# Minibinder variants against a Burkholderiaceae adenylate kinase

Target, adenylate kinase: MAATELPFRCSVGRSVIDSHTMNMNVGSHVFLLGPHGCGKSTIGRHLAAQGYVHLSIGLIGRLARRGARPADLPVRVLQVMARHVPGEALDPRAATEILDYARSLDRVVIDGFPAHVEHLALLNDIERWKFVYVLTPRQIREQRLRARAETTKRGWSPGLKSVRDSLLPSLCWHLRSNGQLLRHLNG

Starting binder, 67 residues: SSEIIKEARGLPPEYSNILVKMLSQIDRIDKEDIEFILDYVKHFVDPKYPLYEKLIEFVEKKIREVS

Backbone model:
Amino acid sequence: MAATELPFRCSVGRSVIDSHTMNMNVGSHVFLLGPHGCGKSTIGRHLAAQGYVHLSIGLIGRLARRGARPADLPVRVLQVMARHVPGEALDPRAATEILDYARSLDRVVIDGFPAHVEHLALLNDIERWKFVYVLTPRQIREQRLRARAETTKRGWSPGLKSVRDSLLPSLCWHLRSNGQLLRHLNG
Amino acid sequence: SSEIIKEARGLPPEYSNILVKMLSQIDRIDKEDIEFILDYVKHFVDPKYPLYEKLIEFVEKKIREVS
Repeated sequence: MAATELPFRCSVGRSVIDSHTMNMNVGSHVFLLGPHGCGKSTIGRHLAAQGYVHLSIGLIGRLARRGARPADLPVRVLQVMARHVPGEALDPRAATEILDYARSLDRVVIDGFPAHVEHLALLNDIERWKFVYVLTPRQIREQRLRARAETTKRGWSPGLKSVRDSLLPSLCWHLRSNGQLLRHLNG
Repeated sequence: SSEIIKEARGLPPEYSNILVKMLSQIDRIDKEDIEFILDYVKHFVDPKYPLYEKLIEFVEKKIREVS
């Protein structure tokens, strides 16, 4: 979601992650923050092409609930995520297992966690992490969500709200105030 | 600034809670934090609300005042 102060192109259409921002050292351990439809998964896949392990909380939850056992995910992560209810905040036990795994990786990008300020209590090593706030214009996000709903045959409307998305501004304000937030203007 | 905060309280809680918090601090924070507020309004507040333009103008004015 682009303000134009930091040139960044939305990945919808022809924009890839602003290579200027992604060529900046985002660090080895990265959280992608942003509302549904902002392009976090696309950015995560781009980083994965550069050697990052991309941990998508939504994907991991779906795989675990379906009984899938991908070889690159620890059994403990899959066990705790099998009980995760879609749309709910990640509980501390599941978050802890995911973080323990992520800390063992050389380069990792996580999308879908943290979702609110209380999750930061699980990061006793917060200085290791970079937090990238993906700002995608509301219109672009809604366009993506509408297209996704058509593809998945699930309903979506502009009035549909996510509790998790509503908590992000407070989280990002907190991280900005601590000097820990990088902004990525997408759009 | 008291008037804009009063109007912000009239928005749905998803907007009003964080806006009131940020706007109440606007004269005590630096330019980068004020720019964060502007980014929030531009990317999260529904432009259909009449307050949208007022929020943009108010925050842009604050940025100019500290520039």

The site on the target includes a helical face (P169, S170, C172, W173, R176), neighbouring strands (Y133, L135, R183, L185) and a loop running into another helix (T136, P137, R138, R141). It mixes nonpolar surface with positive charge. All structures and effects on binding described here come from computation rather than experiment.

Each round edits the current lead, meaning the best binder so far, and edits carry forward only if the variant replaces it.

## Round 1: H43Y and K48D

The binder's H43 lies in helix 3 and K48 in a loop. Their contacts are unknown, because the starting design cannot be placed reliably on the target. The variant ranks about the same, and its placement is just as uncertain.

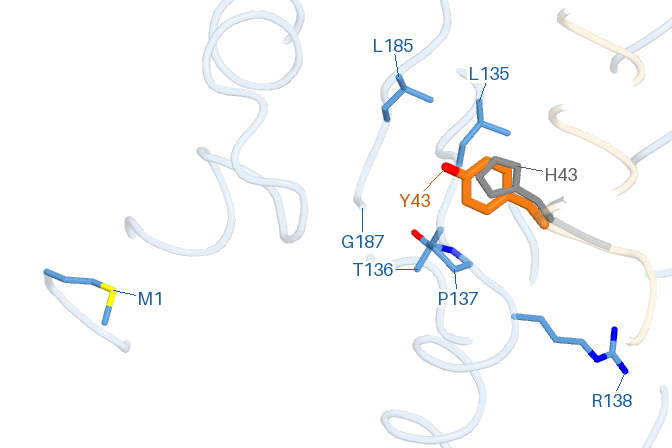
H43Y near target L135, T136, P137 and R138, with the old side chain gray, the new one orange and target residues blue. In every panel, a dashed line is a polar contact in that particular model; the text counts only contacts that most of the models share.

## Round 2: M22I

Branched isoleucine replaces a flexible methionine in binder helix 2 that has no assignable partner. Computed binding goes down. Neither design has a dependable pose, so contacts cannot explain the loss.

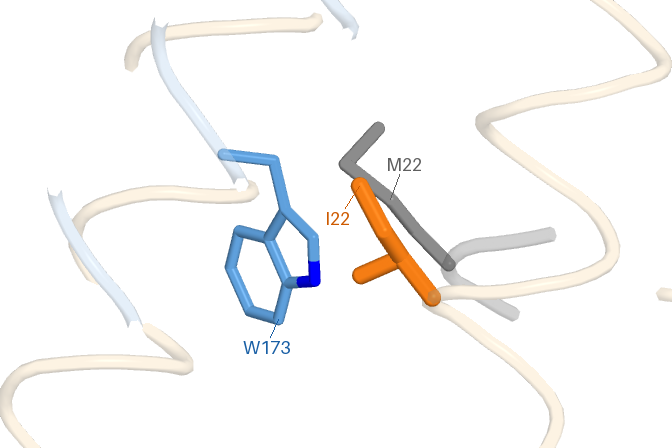
M22I beside target W173.

## Round 3: D33E and F36Y

In binder helix 3, one edit lengthens an acid and the other adds a hydroxyl to a ring. Neither original residue has known contacts. The pair ranks lower. Its binding mode is unresolved, and either edit could be responsible.

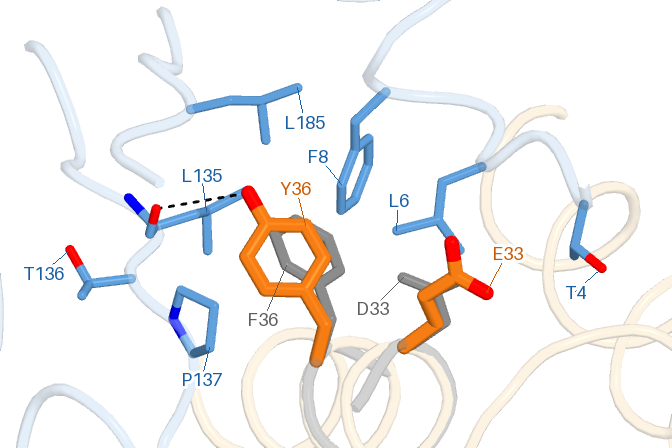
F36Y and D33E near target L135, T136, P137 and L185, with the old binder laid onto the new pose.

## Round 4: K48N

The binder's loop lysine, whose contacts are undetermined, becomes a neutral asparagine. The ranking hardly moves. N48 makes no consistent contact with the target, which suggests that this position contributes little.

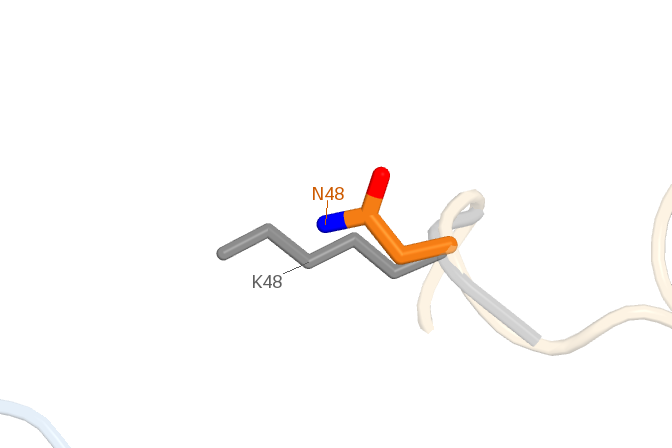
K48N, with no target residue close enough to draw.

## Round 5: H43V and F44Y

These neighbours in binder helix 3 have no established partners in the current lead. By the score, the variant is about level with it. V43 rests against target L135 and T136 and has a backbone hydrogen bond to R141. Y44 touches target P35 and P169, hydrogen-bonds to Y133 and has a backbone hydrogen bond to R138. Plausible contacts alone do not guarantee a higher rank.

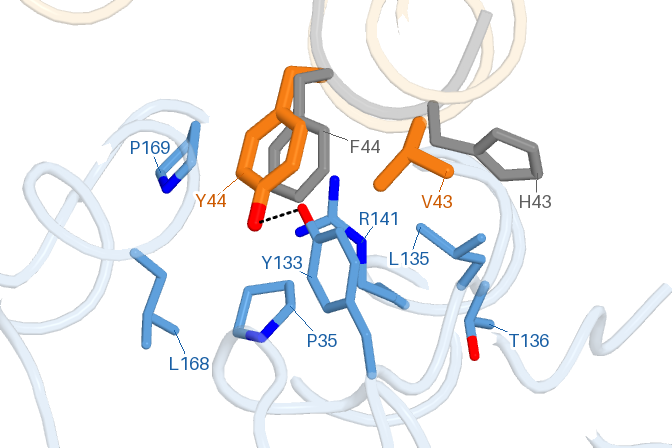
H43V and F44Y among target P35, Y133, L135, T136, R141 and P169.

## Round 6: D46T

Threonine removes a negative charge from a binder loop position with unknown contacts. Computed binding is essentially unchanged, and there is no trustworthy pose to interpret.

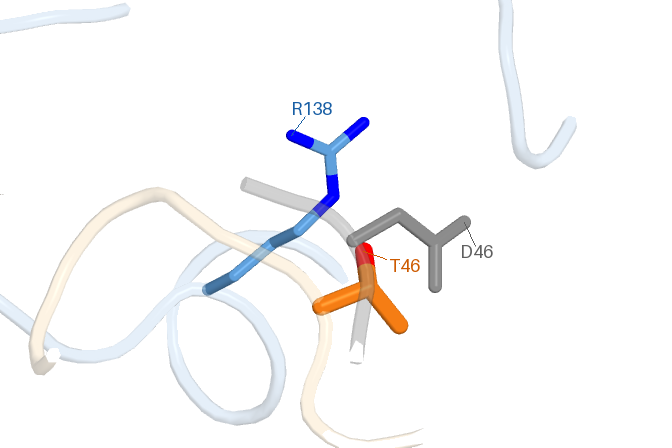
D46T near target R138.

## Round 7: I18T

In binder helix 2, an isoleucine with no defined partner becomes a smaller, more polar threonine. The two designs rank about equally. T18 touches target P169, apparently to little effect, and the starting design remains the current lead.

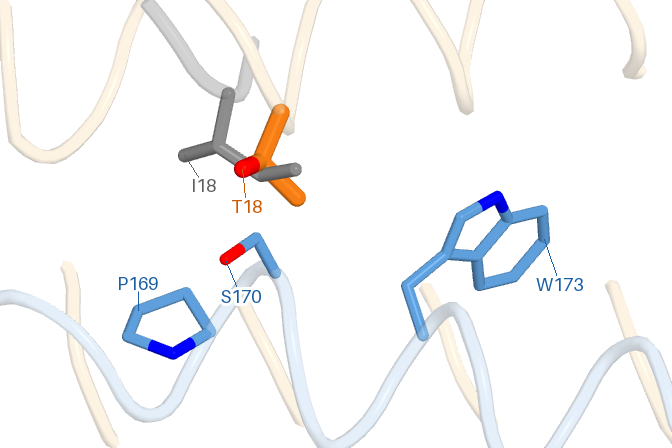
I18T facing target P169, S170 and W173.

## Round 8: D33S

Serine replaces an aspartate in binder helix 3 whose contacts are unresolved. The variant ranks far higher and becomes the current lead. It has a well-defined pose, with S33 against target W173. A small, neutral side chain probably fits beside this ring better than a carboxylate, which is costly to shield from water.

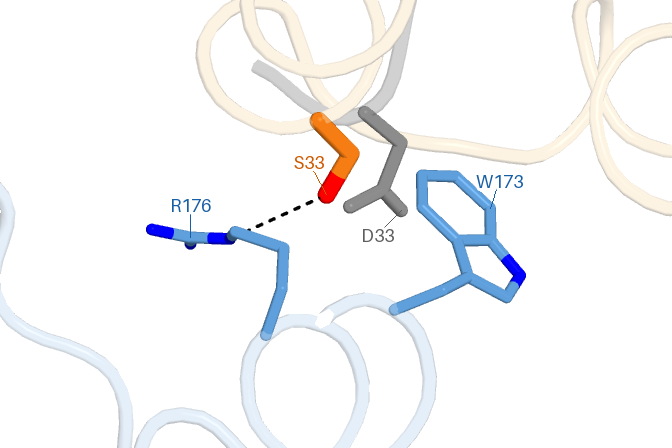
D33S beside target W173 and R176.

## Round 9: K21W and S33Y

Both K21, in binder helix 2, and S33 lie against target W173, and both become large aromatics. Computed binding goes down sharply. The binder no longer settles in a clear position. Crowding around W173 is a likely cause, though the two effects cannot be separated.

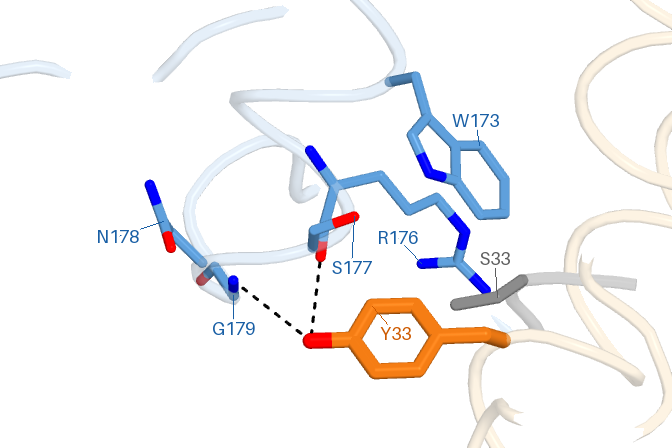
S33Y near target W173, R176 and S177.

## Round 10: E35P

Proline replaces a glutamate in binder helix 3 that forms a salt bridge with target R183. The result is far inferior by the score, and its pose is uncertain. Proline removes the charge and lacks the backbone NH used in helical hydrogen bonding, so both losses may contribute.

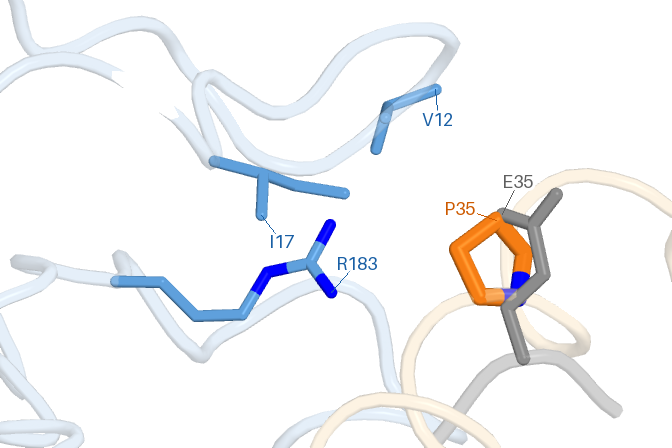
E35P with target R183, V12 and I17.

## Round 11: I18L and H43Y

The binder's I18 contacts target P169, S170 and W173. H43 sits against target L135, T136 and P137, with backbone hydrogen bonds to R138 and R141. This variant ranks higher, so both edits join D33S in the current lead.

L18 keeps the same partners. Y43 keeps the packing and the R141 bond, though the R138 bond is not seen, and the binder's F44 gains contact with target P169. A closer shape fit may explain the gain, but neither edit is isolated. H43Y also appears in the neutral round 1, with a different partner edit and background.

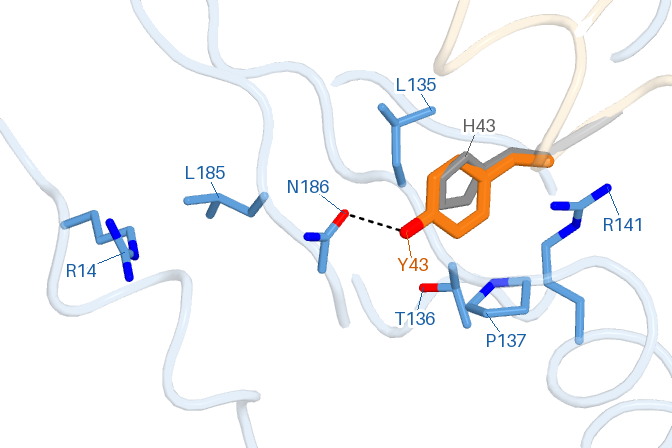
H43Y against target L135, T136, P137 and R141.

## Round 12: I37Y and Y43M

In binder helix 3, I37 touches target W173, while Y43 covers target L135, T136 and P137 and has its backbone bond to R141. Editing both gives a much lower rank and leaves no reliable pose. Extra bulk at W173, loss of the ring at position 43, or both could be responsible.

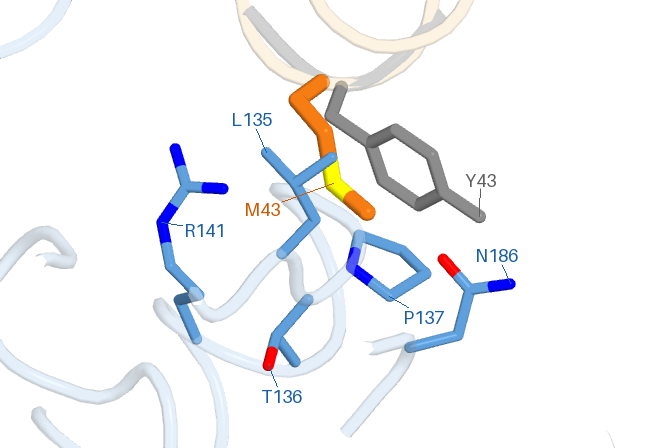
Y43M near target L135, T136 and P137, with the variant laid onto the earlier design's pose.

## Round 13: L18F

Phenylalanine replaces the binder leucine that meets target P169, S170 and W173. Computed binding falls steeply. F18 still reaches P169 and W173 but loses S170. Since both side chains are hydrophobic, the likely problem is shape: a broad, rigid ring may fit this helical face poorly.

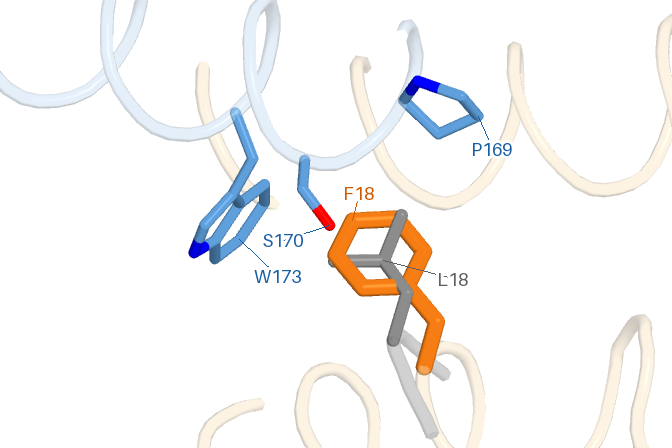
L18F facing target P169, S170 and W173.

## Round 14: L18T and D39I

The binder's L18 sits on target P169, S170 and W173, and D39 in helix 3 touches target L135. With both edited, the design ranks far lower and cannot be placed with confidence. Threonine offers less nonpolar surface, but it is tolerated in the weaker background of round 7, so losing the acid at position 39 may also matter.

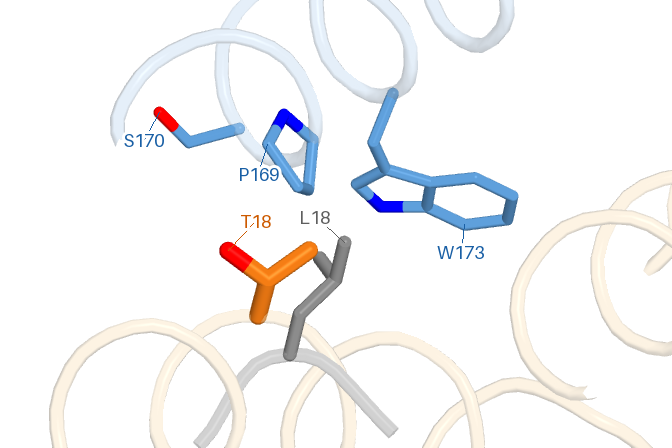
L18T near target P169, S170 and W173.

## Round 15: E14Q and S33Y

E14, in binder helix 2, forms a salt bridge with target K161, and S33 lies against target W173. By the score, this pair is greatly inferior to the current lead. Q14 only grazes K161. Y33 contacts target W173, R176 and S177, and the binder's D46 now reaches target R138. The lost charge pair or the bulk at position 33 may outweigh these added contacts.

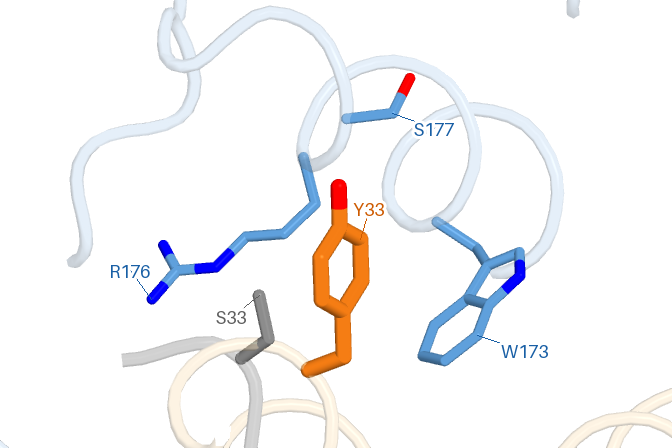
S33Y against target W173, R176 and S177.

## Round 16: F44E

Glutamate replaces the binder's F44, which contacts target P35, Y133 and P169 and has a backbone hydrogen bond to R138. Computed binding goes up, and the variant becomes the current lead.

E44 keeps the backbone bond and trades the ring's packing for a hydrogen bond to target Y133 and a salt bridge with R141. The binder's D39 and D46 gain contacts with target L185 and R138, respectively. An acid probably complements this arginine-rich patch better than a nonpolar ring does.

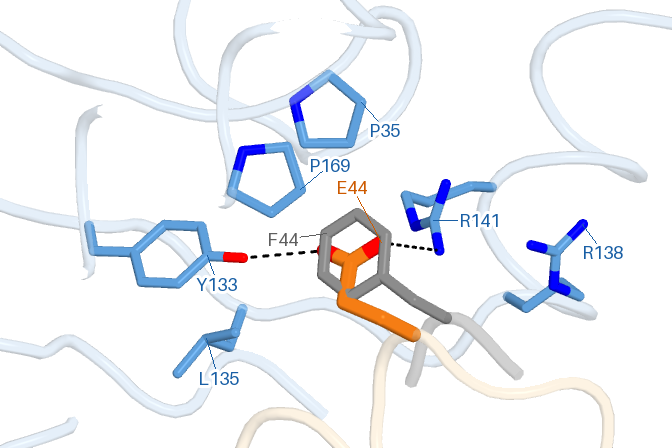
F44E among target P35, Y133, R138, R141 and P169.

## The best design

The best design carries I18L, D33S, H43Y and F44E. It ranks far higher than the start, and its interface is predicted with confidence.

Final binder: SSEIIKEARGLPPEYSNLLVKMLSQIDRIDKESIEFILDYVKYEVDPKYPLYEKLIEFVEKKIREVS

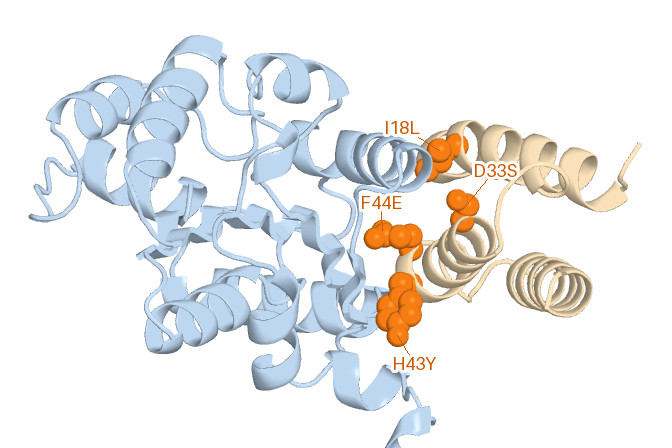
The whole final complex, with the target pale blue, the binder pale orange and side chains that differ from the start as orange spheres.

## What this target wants from a binder

The predictions favor close packing around target W173, supplied by the binder's L18, M22, I29, S33, F36 and I37. The clearest preferences are a small, neutral residue at position 33 and leucine over phenylalanine at 18. Further along binder helix 3, Y40 meets target P169, and Y43 covers target L135, T136, P137 and L185, although tyrosine's benefit at 43 is never tested alone.

Around this core, the predictions favor acids facing the target's basic residues. Binder E14 pairs with target R138 and K161, D30 and E32 with R176, D39 with R183, and E44 with R141. Of these, E44 has the most direct support.

The predictions argue against proline at binder position 35 and against new bulky aromatics near target W173. They also suggest keeping the acids at binder positions 14 and 39, though that evidence comes only from paired edits.